# Designing a nanobody against a Pcc1-like KEOPS subunit

The target is the KEOPS complex Pcc1-like subunit from Thermoplasmata.

Target sequence: MNTFTKKIVLTISFDSEKQSCIIAGSLKPEMQKDIPHVKIVLKQNKEKIILEFSAMQTNVLRAAINSYVRWIETAYSINCI

Starting nanobody, numbered sequentially along the chain: QVQLVESGGGLAKPGGSLRLSCVATGTITRILYMGWYRQAPGKDRELVAEISSSGSTLYADSVKGRFTISRDDAKNAVYLQMSDLKSEDTAVYYCNIMIFRDSRGVYSQDDYWGQGTRVTVSS

Predicted complex (target, then binder):
């Protein structure tokens, strides 16, 4: 069986390396929960978080991206309060 | 390193039962999805069943009501109980396991595949 994998890469820049590290850490528990039919890689480097989403279908990618963006927004809001 | 060991395949008669097992060994932190795929001669590999880390299941229409997937996270294992076997179930069955990894600044969800176990259903 061919497993054609569609990929989307998000690169998000934060105000500092400390901030990106905190946000990346907040996503670790979420990455230990599965989202149906998607594979996720997160890299934290300097002030940036790089997220790679892989799936067979674009609707799955869209759902996963939306979930992670919401979680990143939440984590960012908490750190700004 | 992660290795998958599949077992339980073999020859069965129509209406019979088999139980497939797949055990993951090696450096394992957290198993996410687990599943079974099959490939009959001349056909594409197809999903048979999958089970999430929360226990939610999904089955191919062709096996609903006849096959049951289960997992044992303490043993890093996934099982497929096959009942009411039909000749159409003849295929090589593959285990697929997704594992969470944490490696200094990289969090990843990695796929692993078994070598396959043959199931033959014939009279």
């Amino acid at each position: 069986m061919n497993t054609f994998t569609k990929k989307i890469v998000l690169t998000i820049s934060f105000d500092s390396e400390k901030q990106s590290c905190i946000i990346a850490g907040s996503l670790k528990p979420e990455m230990q929960k599965d989202i149906p039919h998607v594979k996720i890689v997160l890299k934290q480097n300097k002030e940036k978080i790089i997220l790679e989403f892989s799936a067979m279908q674009t609707n799955v990618l869209r759902a996963a991206i939306n979930s992670y963006v919401r979680w990143i927004e939440t984590a960012y809001s908490i750190n700004c309060i | 390193q992660v290795q998958l060991v599949e077992s339980g395949g073999g020859l069965a008669k129509p209406g019979g039962s088999l139980r497939l097992s797949c055990v993951a060994t090696g450096t394992i932190t957290r198993i996410l999805y687990m599943g079974w795929y099959r490939q009959a001669p001349g056909k594409d590999r197809e999903l048979v069943a999958e089970i999430s880390s929360s226990g939610s299941t999904l089955y191919a229409d062709s096996v609903k009501g006849r096959f049951t997937i289960s997992r044992d996270d303490a043993k890093n294992a996934v099982y497929l109980q096959m009942s009411d076997l039909k000749s159409e179930d003849t295929a090589v069955y593959y285990c697929n396991i997704m594992i969470f990894r944490d490696s200094r600044g990289v969090y990843s969800q990695d796929d692993y595949w078994g070598q396959g176990t043959r199931v033959t259903v014939s009279s």

All structures and effects described here come from computation, not from experiment.

## CDR3 and its partners in CDR1 and CDR2

What does R30G + F100Y + S108V do to the starting nanobody? R30 in CDR1 lies against target Q32 and hydrogen bonds to its backbone. In CDR3, F100 rests on target K28, M31 and Q32, and S108 on target V41. Predicted affinity falls sharply, and no reliable pose emerges. Losing the arginine side chain or crowding position 100 with a hydroxyl could each be responsible.

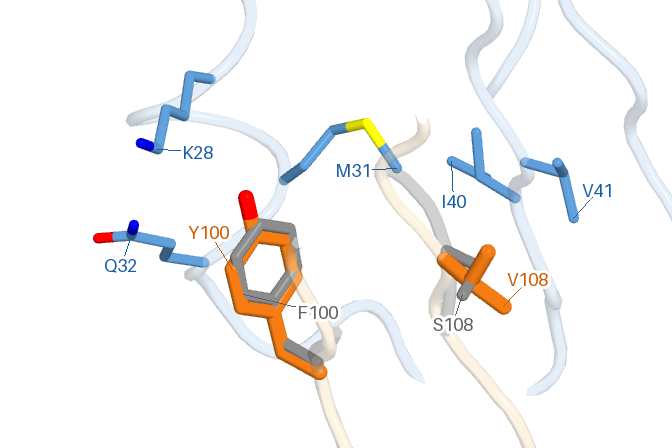
F100Y and S108V beside target K28, M31, Q32 and V41, with old side chains gray, new ones orange and target residues blue. Throughout, dashed lines are the polar contacts of just the one model drawn; the text follows the consensus of the predictions, so the two can differ.

How does Y33R + Y107H + D111T fare? Y33 touches target D34 and bonds to it through its own backbone. Y107 covers target K28, M31 and L42, pairing backbones with L42, while D111 grazes target K39. The calculation strongly disfavors the variant and cannot place it with confidence. A smaller, more polar histidine may cover that largely nonpolar patch poorly, though the other edits could also matter.

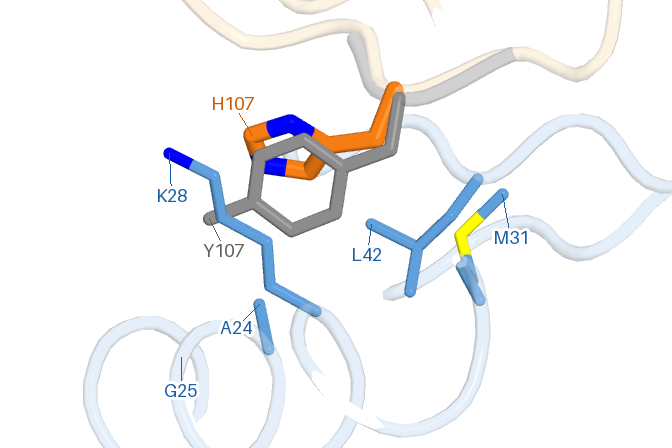
Y107H near target K28, M31 and L42.

What about D102F + G105A, where D102 forms a salt bridge with target K28 and G105 makes a backbone hydrogen bond with target Q44? By the model, this design is far less likely to bind, and its pose is uncertain. Phenylalanine offers the lysine no hydrogen bond partner, and alanine may restrict a loop shape that glycine allows.

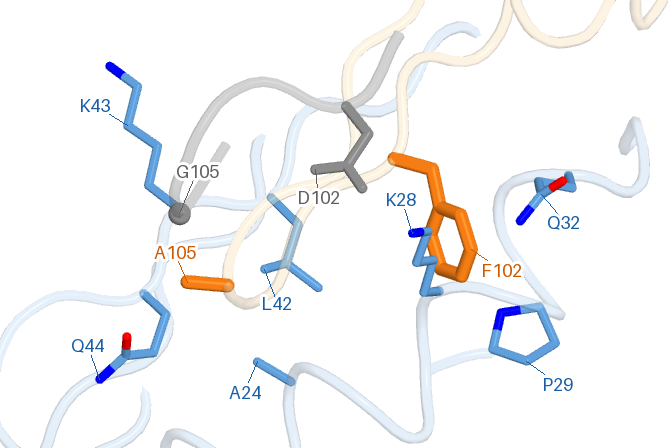
D102F and G105A, overlaid on the starting pose, near target K28 and Q44.

Can the nanobody accommodate S53R + G105T + S108D? S53 in CDR2 hydrogen bonds to target D34 through backbone and side chain, G105 bonds to target Q44, and S108 sits on target V41. Predicted affinity falls steeply, with no dependable complex to inspect. Arginine might seem a natural partner for D34, but it may be too long to replace serine there. Aspartate against a valine is another suspect.

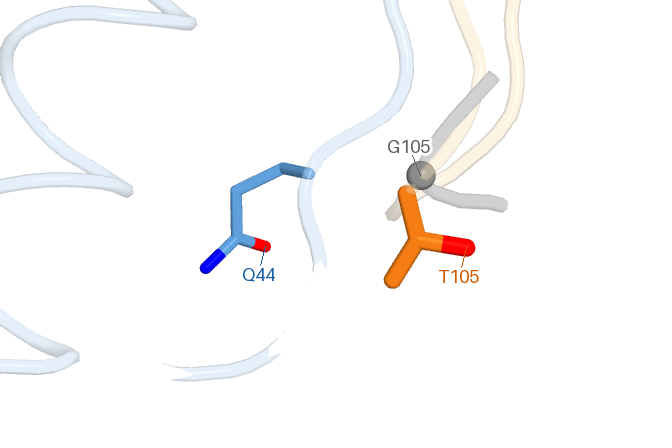
G105T beside target Q44.

What follows from D102Q + V106T? D102 packs against target K28 as well as pairing with its charge, and V106 leans on target K43. Predicted affinity rises, and this variant becomes the current lead. Q102 still packs on K28, with a hydrogen bond replacing the salt bridge, so a negative charge seems unnecessary here. T106 only brushes target V41, L42 and K43, and binder E50 loses its hydrogen bond to target H37. These contacts do not clearly explain the gain, and neither edit can claim it alone.

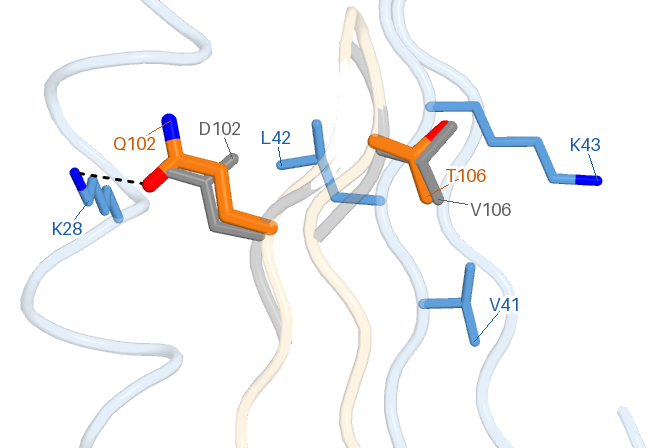
D102Q and V106T with target K28, V41, L42 and K43.

## Around target Q32 and D34

How does the current lead respond to R30N + Y33V + S108R? R30 holds target Q32, the backbone of Y33 bonds to target D34, and S108 contacts target V41. The variant is heavily disfavored by the calculation, which settles on no convincing pose. Asparagine may lack the reach of R30, while arginine at 108 brings bulk and charge to a nonpolar neighbor.

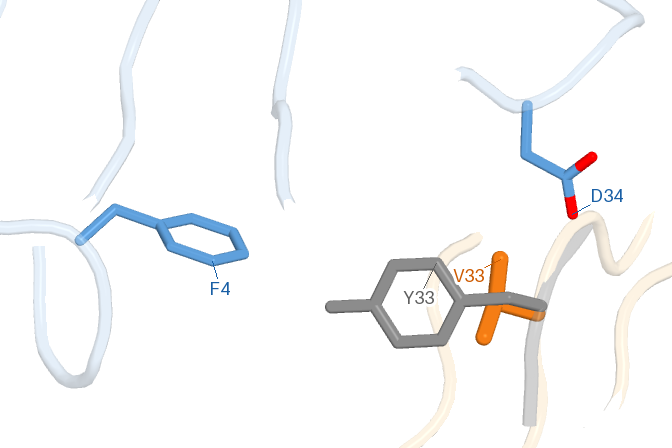
Y33V, overlaid on the current lead's pose, near target F4 and D34.

Can methionine stand in for phenylalanine, as in F100M, against target K28, M31 and Q32? Predicted affinity falls a long way, and the pose becomes unreliable. Because this edit comes alone, the loss belongs to position 100. Hydrophobicity is apparently not enough, and the flat, rigid ring may fit this helical surface in a way that a flexible chain cannot.

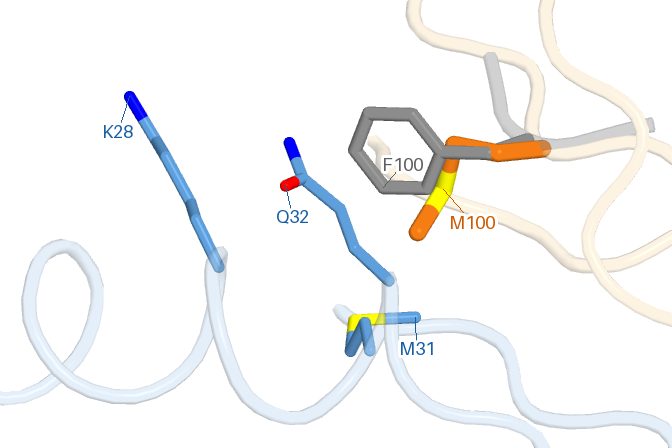
F100M against target K28, M31 and Q32.

What happens with L32Y + L58I? Binder L32 nestles against target Q32 and D34, while L58 in CDR2 hardly reaches target H37. The model finds the result much less likely to bind and gives it no trustworthy placement. Tyrosine may be too large for the space leucine fills, although an effect of isoleucine cannot be excluded.

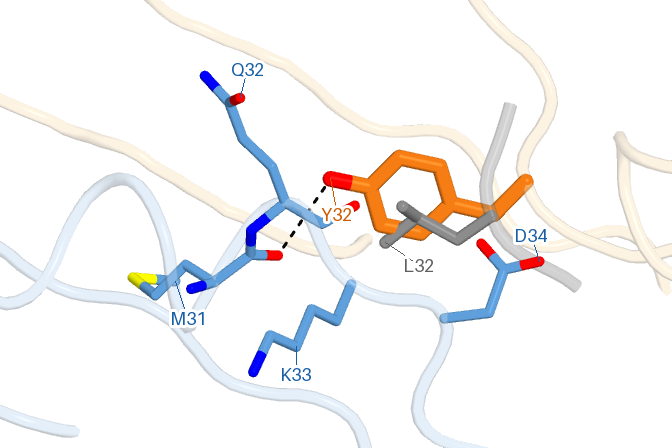
L32Y beside target M31, Q32, K33 and D34.

What does Y33T change, given that Y33 bonds to target D34 through its backbone? The calculation favors it, and it joins Q102 and T106 in the current lead. T33 keeps the backbone bond and adds a side-chain hydrogen bond to D34. The likely reason for the gain is that threonine holds its hydroxyl close to the main chain, within reach of the same carboxylate.

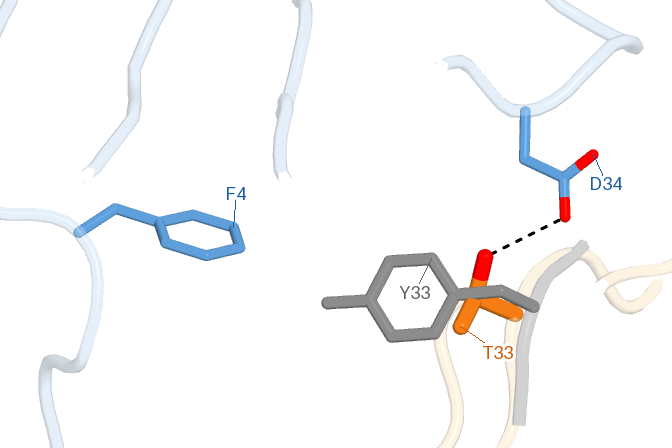
Y33T near target D34 and F4.

## CDR3 between the target's helix and strand

What is the effect of Q102L + Y107G? Q102 hydrogen bonds to target K28, and Y107 spans target K28, M31 and L42. Predicted affinity falls greatly, leaving no credible pose. Leucine cannot make the hydrogen bond, and glycine removes a ring that bridges helix and strand, so either loss could undermine the interface.

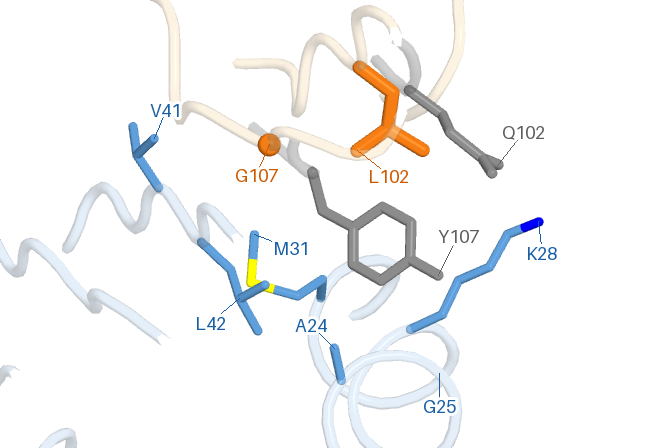
Y107G and Q102L, overlaid on the current lead's pose, near target K28, M31 and L42.

How do the nonpolar side chains of Y107M + Q109L perform? Y107 lies across target K28, M31 and L42. Q109 packs on target I40, pairs backbones with it, and uses its side chain to bond to the backbones of target M31 and I40. This design is far less likely to bind, by the model, and its position is unresolved. Leucine cannot satisfy those backbone groups, and methionine may replace the ring poorly.

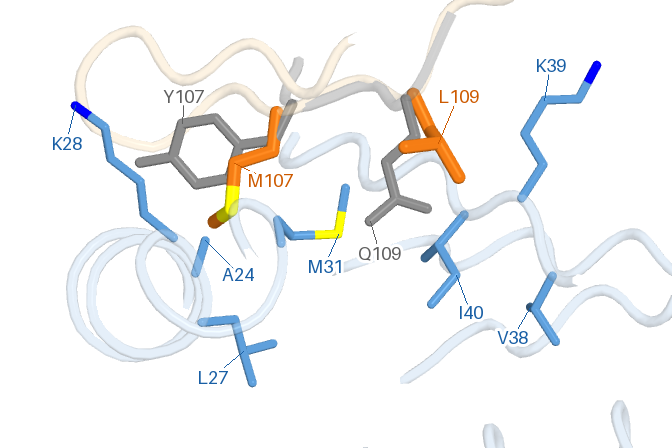
Y107M and Q109L, overlaid on the current lead's pose, near target K28, M31 and I40.

Where does T33N + Y107W lead, with T33 hydrogen bonded to target D34 and Y107 packed on target K28, M31 and L42? The calculation disfavors it by a wide margin. W107 keeps the tyrosine's contacts and also reaches target A24 and Q44. However, N33 retains only the backbone bond to D34, and binder D111 loses a salt bridge that it makes with target K39 in the current lead. The broader packing apparently fails to offset those polar losses, or is itself a poor fit.

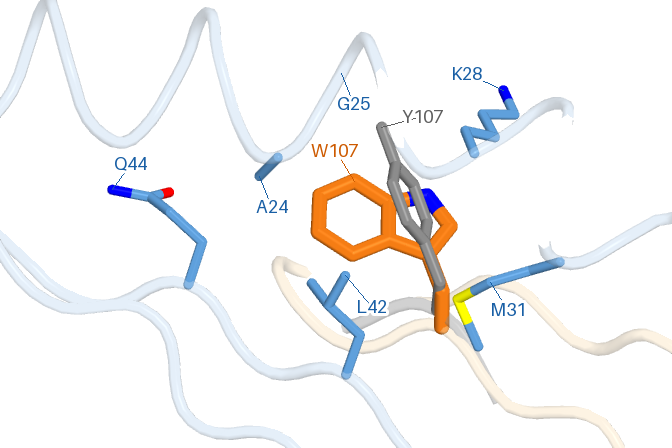
Y107W among target A24, K28, M31, L42 and Q44.

What if the combination is L32P + S53T + Y107W? L32 touches target Q32 and D34, S53 bonds to D34, and Y107 occupies the patch by target M31. Predicted affinity falls markedly, and the model cannot dock the variant reliably. Proline may distort CDR1, and threonine's extra methyl may crowd the D34 site, so the tryptophan cannot be judged separately.

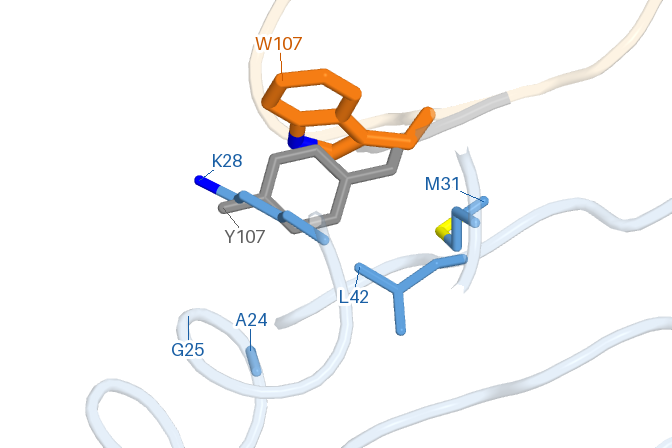
Y107W near target K28, M31 and L42.

What comes of the three larger side chains in T106F + Y107W + S108L? In the current lead, T106 rests on target K43, Y107 on target K28, M31 and L42, and S108 on target V41. By the model, binding becomes much less likely. F106 touches both V41 and K43, W107 again extends to target A24 and Q44, and L108 stays on V41. Meanwhile, binder F100 and Q102 both stop packing on K28. Added bulk may shift the loop, gaining contact in one place at the expense of another.

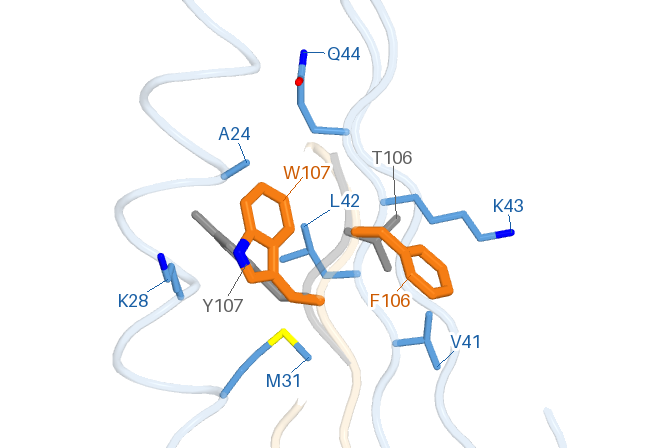
Y107W and T106F with target A24, K28, M31, V41, K43 and Q44.

Would a different ring, through F100H, suit the surface that F100 covers on target K28, M31 and Q32? This lone edit is strongly disfavored by the calculation, and no well-defined pose remains. Histidine is flat but smaller and more polar. Taken with F100M, this suggests that the site needs both the shape and the nonpolar face of phenylalanine.

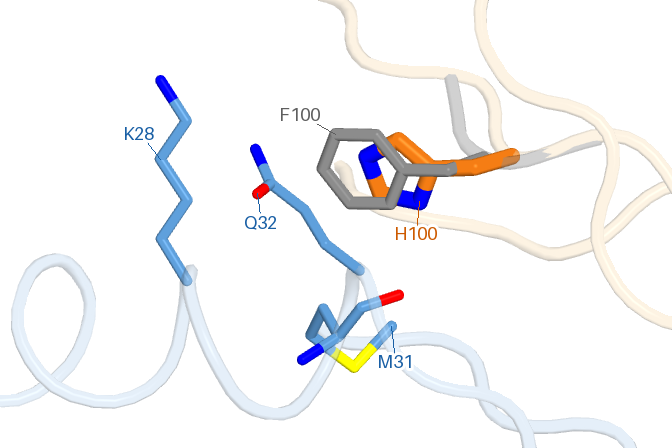
F100H against target K28, M31 and Q32.

## Target H37 and the CDR3 contacts

What does E50T + L58F + R104P bring? In the current lead, E50 again hydrogen bonds to target H37, L58 just skims that histidine, and R104 has no consistent target contact. By the model, the variant is more likely to bind, and all three edits pass into the current lead. F58 now packs on H37, T50 touches it only lightly, and P104 still has no regular partner. Ring packing may more than repay the lost hydrogen bond, and proline may stiffen CDR3, but their contributions cannot be separated.

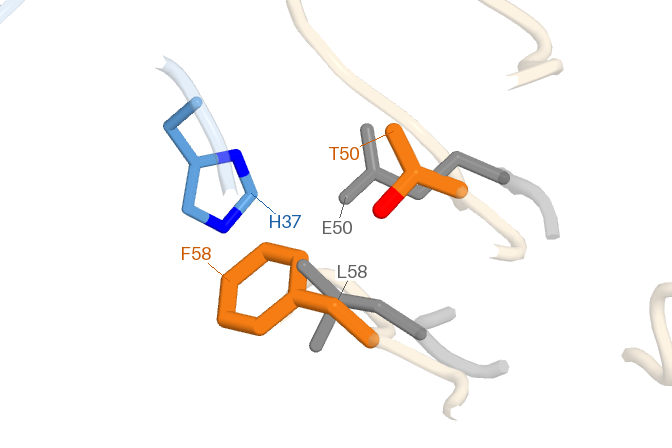
L58F and E50T beside target H37.

How does G105L + D111R play out? G105 pairs with the backbone of target Q44, while D111 lies against target F4 and forms the salt bridge with target K39. Predicted affinity falls drastically, without a secure pose. Arginine would put a positive charge beside the lysine. Leucine, like the alanine and threonine tried at 105, may strain the loop, though none of these is tested alone.

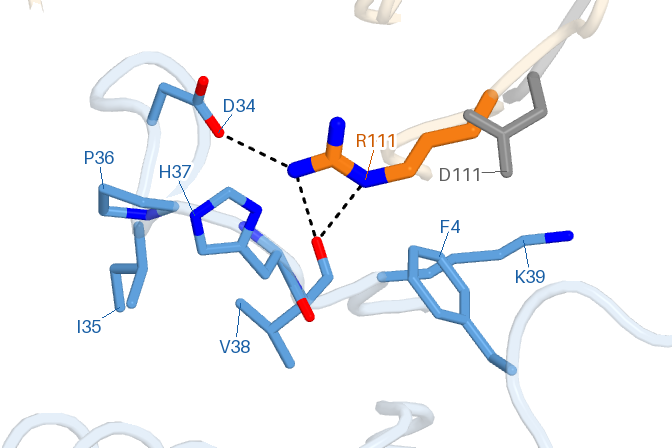
D111R near target F4 and K39.

What of the two amides in T50N + F100Q? T50 has only a glancing contact with target H37, and F100 lies on target K28, M31 and Q32. The calculation weighs heavily against this variant and yields no firm placement. Losing the phenyl ring is the likelier cause, given the single edits at 100, but N50 may contribute.

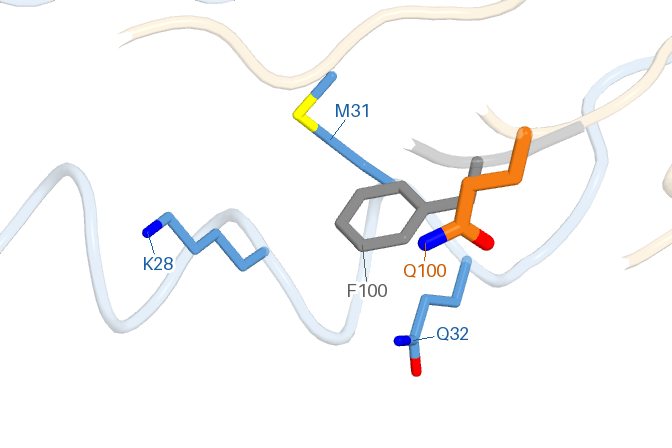
F100Q near target K28, M31 and Q32.

How does F58W + F100V compare, when F58 packs on target H37 and F100 on target K28, M31 and Q32? Predicted affinity falls far below that of the current lead. W58 makes no lasting contact, V100 scarcely reaches M31 and Q32, and binder Q102 lets go of K28. Binder T106 gains packing on target K43, and Y107 a hydrogen bond to Q32, but these do not compensate. Valine seems too short for its site, and tryptophan may be too bulky to settle against H37.

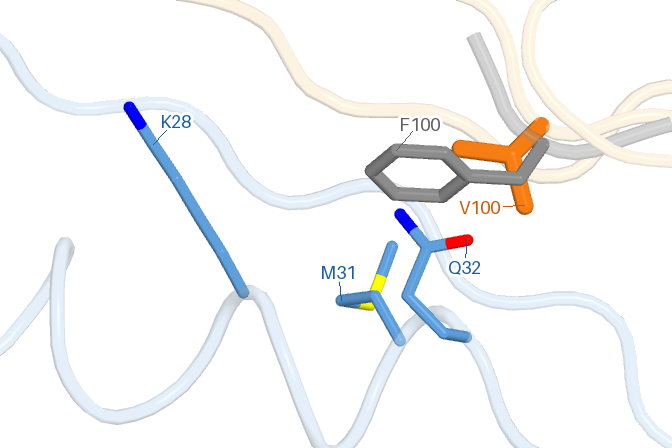
F100V near target K28, M31 and Q32.

## The whole interface

The best design overall carries Y33T + E50T + L58F + D102Q + R104P + V106T. Its predicted affinity is far above that of the starting nanobody, and its interface is modelled with confidence.

Final sequence: QVQLVESGGGLAKPGGSLRLSCVATGTITRILTMGWYRQAPGKDRELVATISSSGSTFYADSVKGRFTISRDDAKNAVYLQMSDLKSEDTAVYYCNIMIFRQSPGTYSQDDYWGQGTRVTVSS

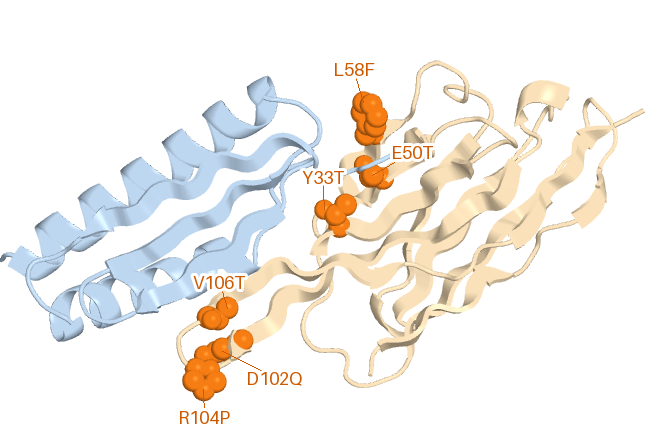
The final complex, with the target pale blue, the binder pale orange and side chains that differ from the start as orange spheres.

The predictions favor a CDR3 that covers target K28, M31 and Q32 while pairing with the neighboring strand. Phenylalanine at 100 has the clearest support, with tyrosine at 107 beside it and a polar partner for K28, such as glutamine, at 102. Binder G105, Y107 and Q109 supply backbone bonds to target Q44, L42 and I40. The side chain of Q109 bonds to further target backbone groups, and an acidic residue at 111 complements target K39.

Around target D34, the predictions favor short hydroxyl side chains, threonine at 33 and serine at 53, with R30 and L32 against target Q32. Phenylalanine at 58 appears to suit target H37, although it arrives with other edits.

Above all, the calculations argue against replacing F100. More tentatively, because the edits come in groups, they also argue against replacing Y107 or G105, adding bulk along positions 106 to 108, reversing the charge at 111, or removing the hydrogen bonding side chains at 102 and 109.